# Fitting a nanobody to the strands of TusA

A β-sheet poses an awkward chemical problem for a binder. On the sulfurtransferase TusA from Rhodobacterales, the site mixes greasy side chains with charged and polar ones across neighboring strands, next to an acidic N-terminal stretch. A binder has to cover the hydrocarbon without leaving the charges buried and unpaired.

Here a script makes substitutions in a nanobody (VHH), each round building on the best design so far. All structures and binding outcomes are computed, and none has been measured.

The target: MDSVETIDATGLLCPLPVLKLRKRLKSLAPGDCIEMLADDPAAIVDVPHFCTEAGHELLAATEKSGVQVYIVRKAVADIPTP

The starting nanobody: QVQLQESGGGLVQAGGSLRLSCAASGRTDSIRRMGWFRQAPGKEREFVAAIYLEFGFPNYADSVKGRFTISRDNAKNTVYLQMNSLKPEDTAVYYCAAKSYDNIYNEYKYWGQGTQVTVSS

In silico complex, binder last:
């Protein structure tokens, strides 16, 4: 099994791509990576914002042929509530 | 449509090295991730290594980490697997595989025919 799981959020509109990403990140161990595919223009802003707020690392973001690809690494430690 | 062709397999003594190549053709601009799987006789096919073509971000199976290196040459649409410190348990048919931007499932859709790697003690 490839060590990077892919989740498909294409066809989903705000807030669903981030909600799907958040749900799947809950099941990962700290330091694990996940790939998300999306095509909602709002995800371009929403995904980086979510990663910053939740403390996850956005390793890569790109778009090709209308499909956005996000590579996210789950936070190594819990982020204190501000 | 994407076609994959492996090369570089062969017979090598334990402790030796081989370099596998996988050349992609067809709609190569649609490929986002390429990698290597292997299957030994009587065993399930297993993941070895993969790389994101755009980002150059590699991942490895634990069993090969530190010994194998995946790399890409985007100008040639080719990925390489440098296999060092080879062991008899690395003996398998090695398959190149690819995911594309057209394929939104968590599966490698395109596969090569495989190349045999045999490591003798």
């Amino acid at each position: 099994m490839d060590s990077v799981e892919t989740i498909d959020a294409t066809g989903l509109l705000c807030p669903l791509p981030v909600l799907k990403l958040r749900k799947r990140l809950k099941s990962l161990a700290p330091g694990d990576c996940i790939e998300m595919l999306a095509d909602d223009p709002a995800a371009i802003v929403d995904v980086p914002h979510f990663c910053t707020e939740a403390g996850h690392e956005l390793l890569a973001a790109t778009e090709k042929s209308g499909v956005q690809v996000y590579i996210v690494r789950k936070a190594v430690a819990d982020i204190p509530t501000p | 449509q994407v076609q994959l062709q492996e090369s570089g397999g062969g017979l090598v003594q334990a402790g030796g090295s081989l370099r596998l190549s996988c050349a992609a053709s067809g709609r190569t601009d649609s490929i986002r991730r390429m990698g290597w799987f292997r299957q030994a006789p009587g065993k399930e096919r297993e993941f070895v290594a993969a790389i994101y073509l755009e980002f150059g971000f590699p991942n490895y199976a634990d069993s090969v980490k530190g010994r194998f290196t995946i790399s890409r040459d985007n100008a040639k649409n080719t990925v390489y697997l440098q296999m060092n410190s080879l062991k008899p348990e690395d003996t398998a048919v090695y398959y190149c595989a690819a995911k594309s931007y057209d394929n939104i499932y968590n599966e490698y859709k395109y596969w090569g025919q495989g190349t045999q790697v045999t490591v003798s003690s």

Numbering runs sequentially along each chain and follows no antibody scheme. Substitutions are always in the nanobody.

At the start, its CDR1 reaches the target's D2, E35, L37 and K64. CDR2 lies over V4, E35 and the strand residues from L59 to I71, while CDR3 touches the N-terminal region, L37, K64 and V69. Framework residue F47 rests against the target's M1 and D2.

## 1. What does Y52I do in CDR2?

Prediction: Y52I scores far below the starting design.

Y52 hydrogen-bonds to the target's E35 and lies against both E35 and I71, so it serves a charged neighbor and a greasy one. Isoleucine offers only hydrocarbon, which may be why the variant cannot be placed reliably on TusA. Y52 stays.

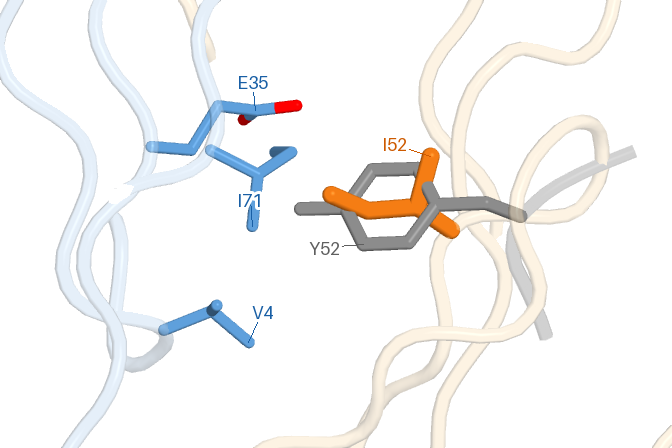
Y52I near the target's V4, E35 and I71, with the old side chain in gray, the new one in orange and target residues in blue. Throughout, dashed lines are the polar contacts of just the one model drawn; the description keeps to bonds found in a majority of the models.

## 2. How does R32T fare in CDR1?

Prediction: R32T is expected to weaken binding sharply.

R32 forms a salt bridge with the target's E35 and leans on L37. Threonine is short and neutral, so it probably cannot do either job. No dependable pose emerges, and the arginine remains.

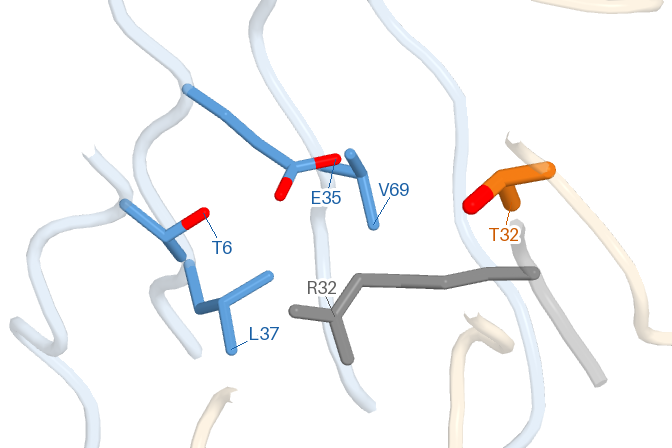
R32T beside the target's T6, E35, L37 and V69.

## 3. What happens with R33K/I104Y?

Prediction: R33K/I104Y ranks higher than the starting design and becomes the best design so far.

In CDR1, lysine preserves the salt bridge that R33 makes to the target's D2. In CDR3, tyrosine keeps the isoleucine's contacts with D8 and L37 and extends to T10; a ring with a polar tip plausibly suits that mixed patch. The nanobody's N59 also gains hydrogen bonds to the target's D2 and S3. Both substitutions carry forward, and neither can be credited alone.

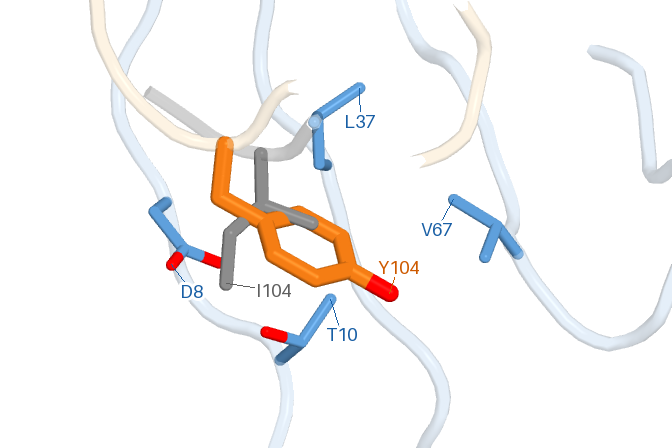
I104Y with the target's D8, T10, L37 and V67.

## 4. What about Y52R?

Prediction: Y52R falls far below the best design so far.

In principle, arginine could pair with the target's E35, the tyrosine's hydrogen-bond partner. Yet the binding geometry becomes uncertain. Together with Y52I, this suggests that neither charge nor hydrocarbon alone replaces a flat, hydroxyl-tipped ring against E35 and I71. The substitution is dropped.

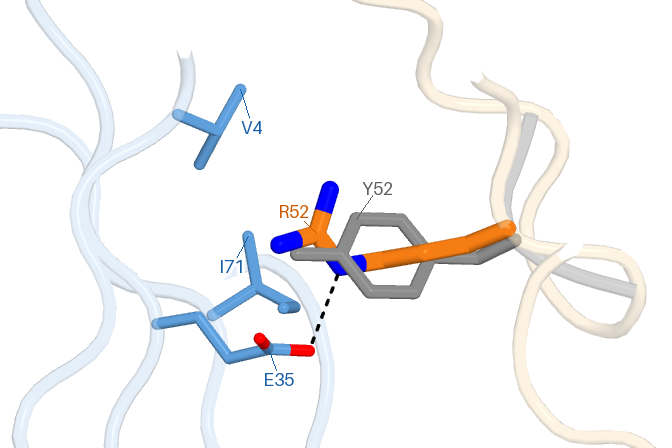
Y52R and the target's V4, E35 and I71.

## 5. How does CDR2 respond to F57I?

Prediction: A large loss of binding is computed for F57I.

F57 now covers the target's L59 and I71, both nonpolar strand residues. Isoleucine is hydrophobic too, but it is smaller and branches near the backbone, so it may fail to span them. The variant has no well-defined placement, and F57 is kept.

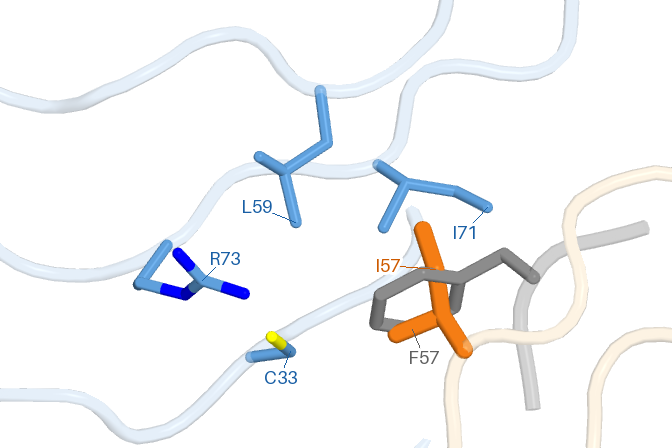
F57I near the target's C33, L59, I71 and R73.

## 6. What does Y52I do alongside K33 and Y104?

Prediction: Y52I ranks far lower than the best design so far.

As in round 1, no trustworthy complex results. The round 3 substitutions apparently cannot make up for the tyrosine's hydrogen bond to the target's E35 and its packing against E35 and I71. Y52 stays.

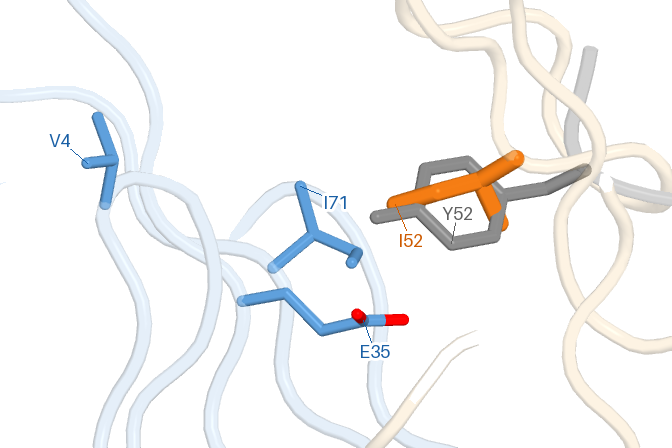
Y52I in the updated nanobody, with the target's V4, E35 and I71.

## 7. What does F55T do in CDR2?

Prediction: F55T is predicted to strengthen binding, and it joins the best design so far.

F55 lies against the target's A60, T62 and I71, whereas threonine only grazes A60 and T62. The contacts do not explain the gain. Perhaps a small polar residue lets the loop settle more comfortably, but that is conjecture. A ring that touches the target need not be helping.

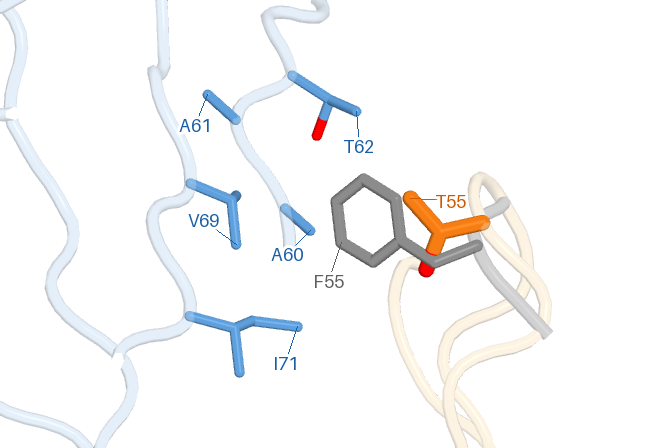
F55T beside the target's A60, A61, T62, V69 and I71.

## 8. How does F57I/Y108K fare?

Prediction: F57I/Y108K scores far below the best design so far.

The pair replaces the CDR2 ring on the target's L59 and I71, along with the CDR3 tyrosine that touches and hydrogen-bonds to D2. Lysine might complement that aspartate, but there is no reliable pose to show it. F57I alone was already very costly, so the effect of Y108K is unknown. Neither is kept.

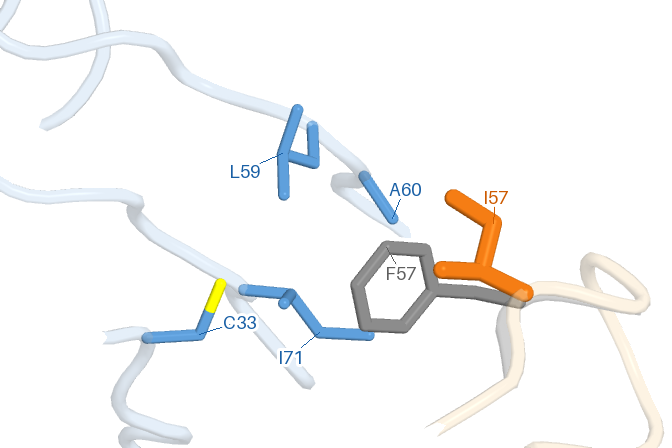
F57I laid onto the earlier design's pose, near the target's C33, L59, A60 and I71.

## 9. What happens with Y101K in CDR3?

Prediction: Y101K is expected to weaken binding greatly.

Y101 rests on the target's K64 and V69, where a ring can cover both the valine and the lysine's hydrocarbon stem. The substitution removes that flat surface and likely brings like charges together. The model cannot settle on a pose, and Y101 remains.

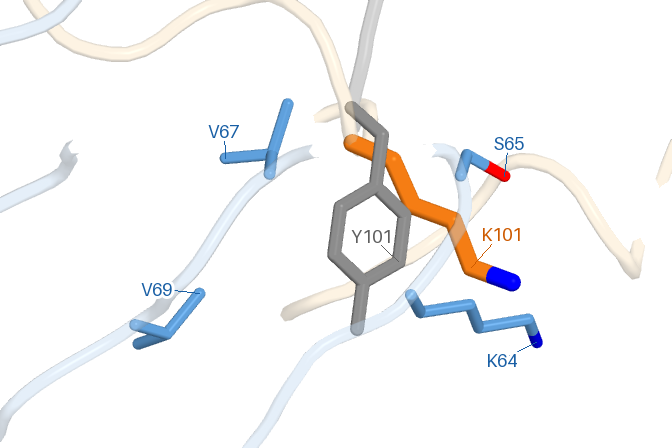
Y101K laid onto the earlier design's pose, with the target's K64, S65, V67 and V69.

## 10. What about N59R in CDR2?

Prediction: N59R ranks much lower than the best design so far.

N59 hydrogen-bonds to the target's D2 and S3 and sits against V4. A positive charge near D2 sounds attractive, but arginine may be too long for a spot that a compact amide fits. Its placement on TusA is unresolved, and N59 stays.

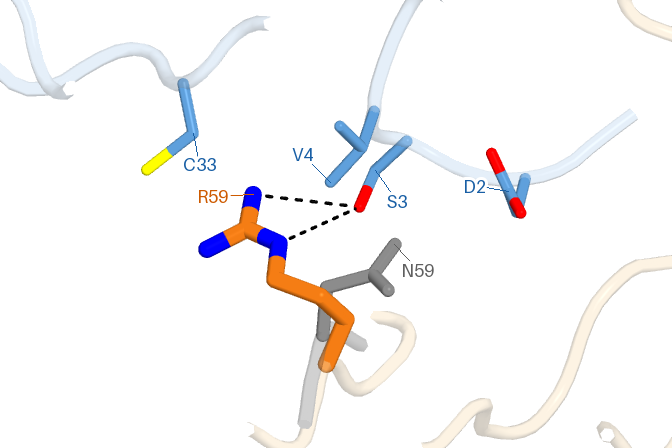
N59R near the target's D2, S3, V4 and C33.

## 11. How does CDR2 respond to E54L?

Prediction: E54L scores about level with the best design so far.

E54 only brushes the target's T62 and K64. Leucine makes firmer contact with T62 but gives up a negative charge near K64. The effects may cancel, or both may be small at this edge of the interface. E54 is retained.

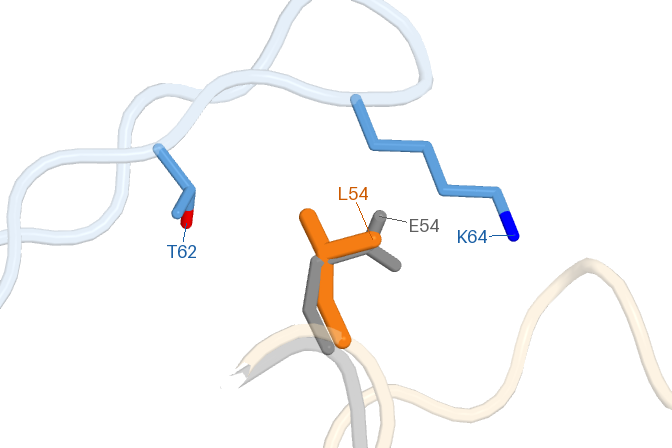
E54L beside the target's T62 and K64.

## 12. What does Y52W/Y101Q do?

Prediction: Binding is predicted to weaken steeply with Y52W/Y101Q.

Tryptophan puts a bulkier ring with no hydroxyl where Y52 meets the target's E35 and I71. Glutamine removes the ring that Y101 lays on K64 and V69. Either could be responsible, and no credible pose is available to help separate them. Both tyrosines stay.

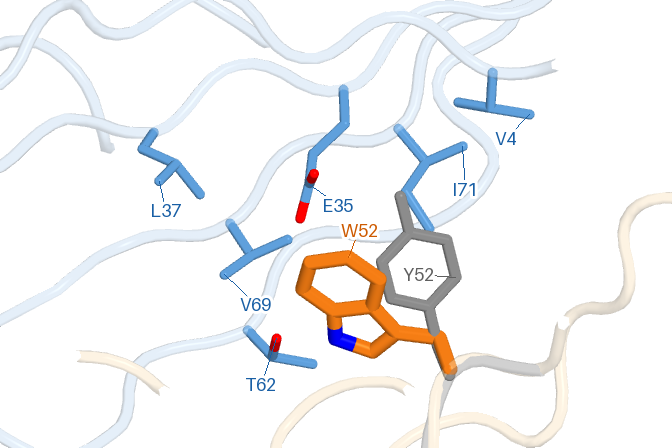
Y52W laid onto the earlier design's pose, among the target's V4, E35, L37, T62, V69 and I71.

## 13. How does F57V/N59S fare in CDR2?

Prediction: F57V/N59S lands far below the best design so far.

Valine still reaches the target's I71 but loses L59. Serine gives up the asparagine's hydrogen bonds to D2 and S3, and only skims S3 and V4. The nanobody's T55 settles against the target's A60, apparently too little compensation. Both replacements look too short, although their costs cannot be separated. The pair is discarded.

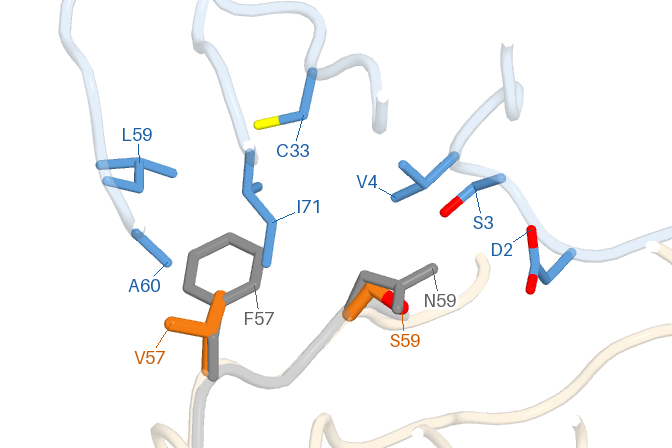
F57V/N59S with the target's D2, S3, V4, C33, L59, A60 and I71.

## 14. What happens with E54N?

Prediction: E54N ranks lower than the best design so far.

Asparagine keeps a faint contact with the target's T62 and loses the one with K64. Charge alone cannot explain the drop, since leucine is also neutral and holds level. One reading is that leucine compensates through packing and asparagine does not. E54 stays.

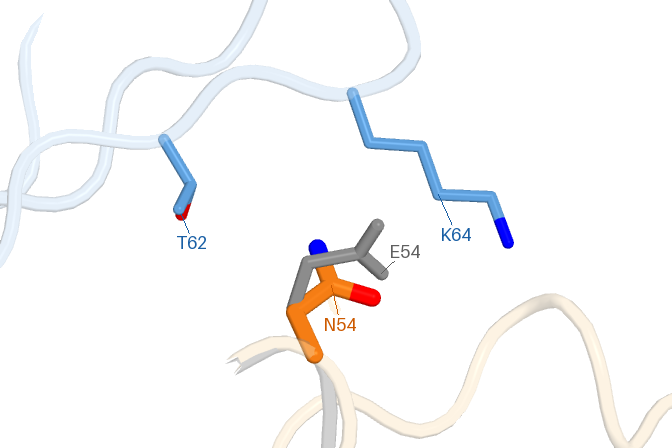
E54N near the target's T62 and K64.

## 15. What does R32Y do in CDR1?

Prediction: R32Y is computed to weaken binding by a wide margin.

Tyrosine trades the arginine's salt bridge with the target's E35 for a hydrogen bond, and lies against E35 and V69 instead of L37. The nanobody's K33 and K99 now form salt bridges with E35, and its D29 swaps a backbone hydrogen bond to the target's K64 for a salt bridge. These new pairings do not rescue the score. As with R32T, a long, positive side chain at this exact spot seems hard to replace, so R32 remains.

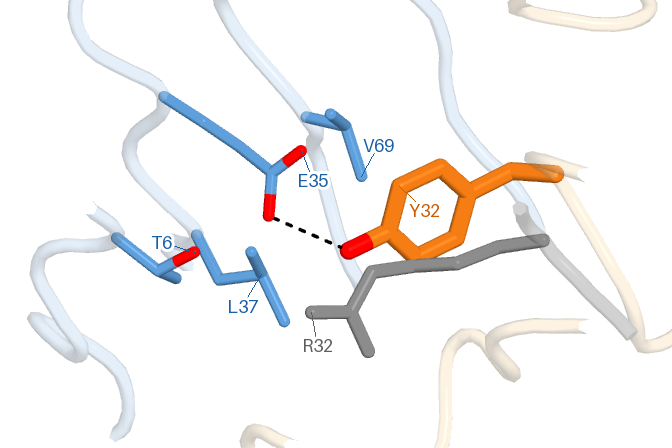
R32Y beside the target's T6, E35, L37 and V69.

## 16. What about K33A/Y101G?

Prediction: K33A/Y101G scores far below the best design so far.

Alanine cannot make the CDR1 lysine's salt bridge to the target's D2, and glycine has no side chain to cover K64 and V69. The complex is too uncertain to interpret. Every variant lacking Y101 has fared poorly, so this says little about K33 itself. Neither substitution is kept.

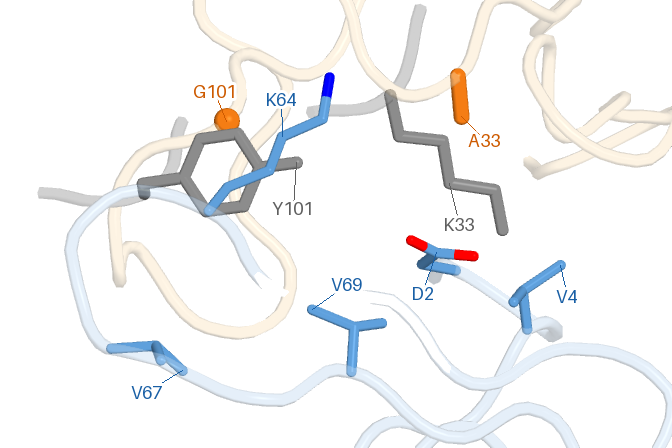
K33A/Y101G with the target's D2, V4, K64, V67 and V69.

## 17. How does CDR3 respond to Y105G?

Prediction: Y105G ranks higher and becomes the best design so far.

Tyrosine and glycine each make only marginal contact with the target's T6, so direct contacts do not account for the gain. Glycine allows more backbone conformations and may help the nanobody's neighboring Y104 and N106 sit comfortably.

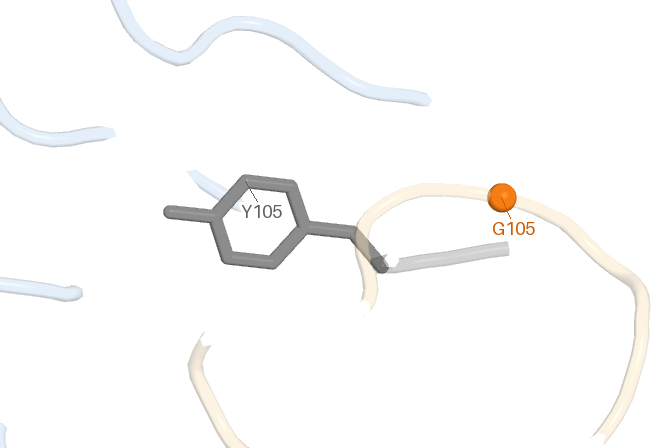
Y105G with the old binder laid onto the new pose, where no target residue is close enough to be drawn.

## The best design overall

The round 17 design carries R33K/F55T/I104Y/Y105G. It scores far above the start, and its interface is predicted with confidence. In this model, the nanobody's E54 rests on the target's T62, and framework Y60 makes a backbone hydrogen bond to the target's S3.

Its sequence: QVQLQESGGGLVQAGGSLRLSCAASGRTDSIRKMGWFRQAPGKEREFVAAIYLETGFPNYADSVKGRFTISRDNAKNTVYLQMNSLKPEDTAVYYCAAKSYDNYGNEYKYWGQGTQVTVSS

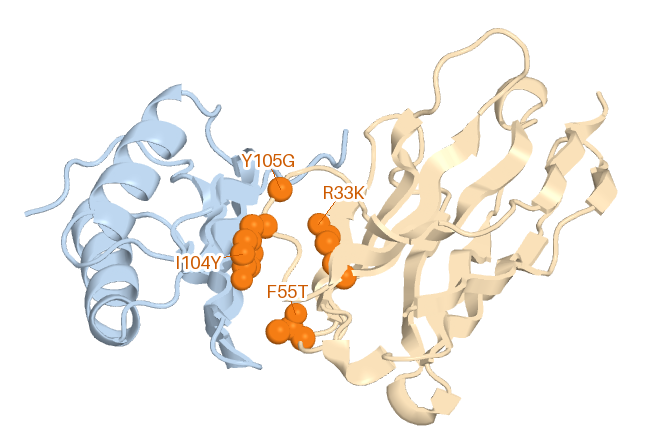
The whole final complex, with TusA in pale blue, the nanobody in pale orange and side chains that differ from the start as orange spheres.

## What this target wants from a binder

On the strands, the predictions favor a long positive side chain and well-placed rings. R32 pairs with the target's E35 while covering L37, and Y52 offers E35 a hydroxyl while covering I71. F57 spans the target's L59 and I71, and Y101 lies across K64 and V69.

Along the target's N-terminal region, they favor polar partners: N59 for D2 and S3, and, with less direct evidence, a positive residue at 33 for D2 and tyrosine at 104 for D8, T10 and L37. The nanobody's Y108 hydrogen-bonds to the target's D2, and its K99 and N106 to T6, though none of them is changed alone.

At the edges, the predictions favor small residues, threonine at 55 and glycine at 105, while position 54 accepts glutamate or leucine better than asparagine. They argue against replacing the rings at 52 and 57 with branched aliphatics, removing the charge at 32, or adding positive charge at 52, 59 or 101, even where an acidic target residue is nearby.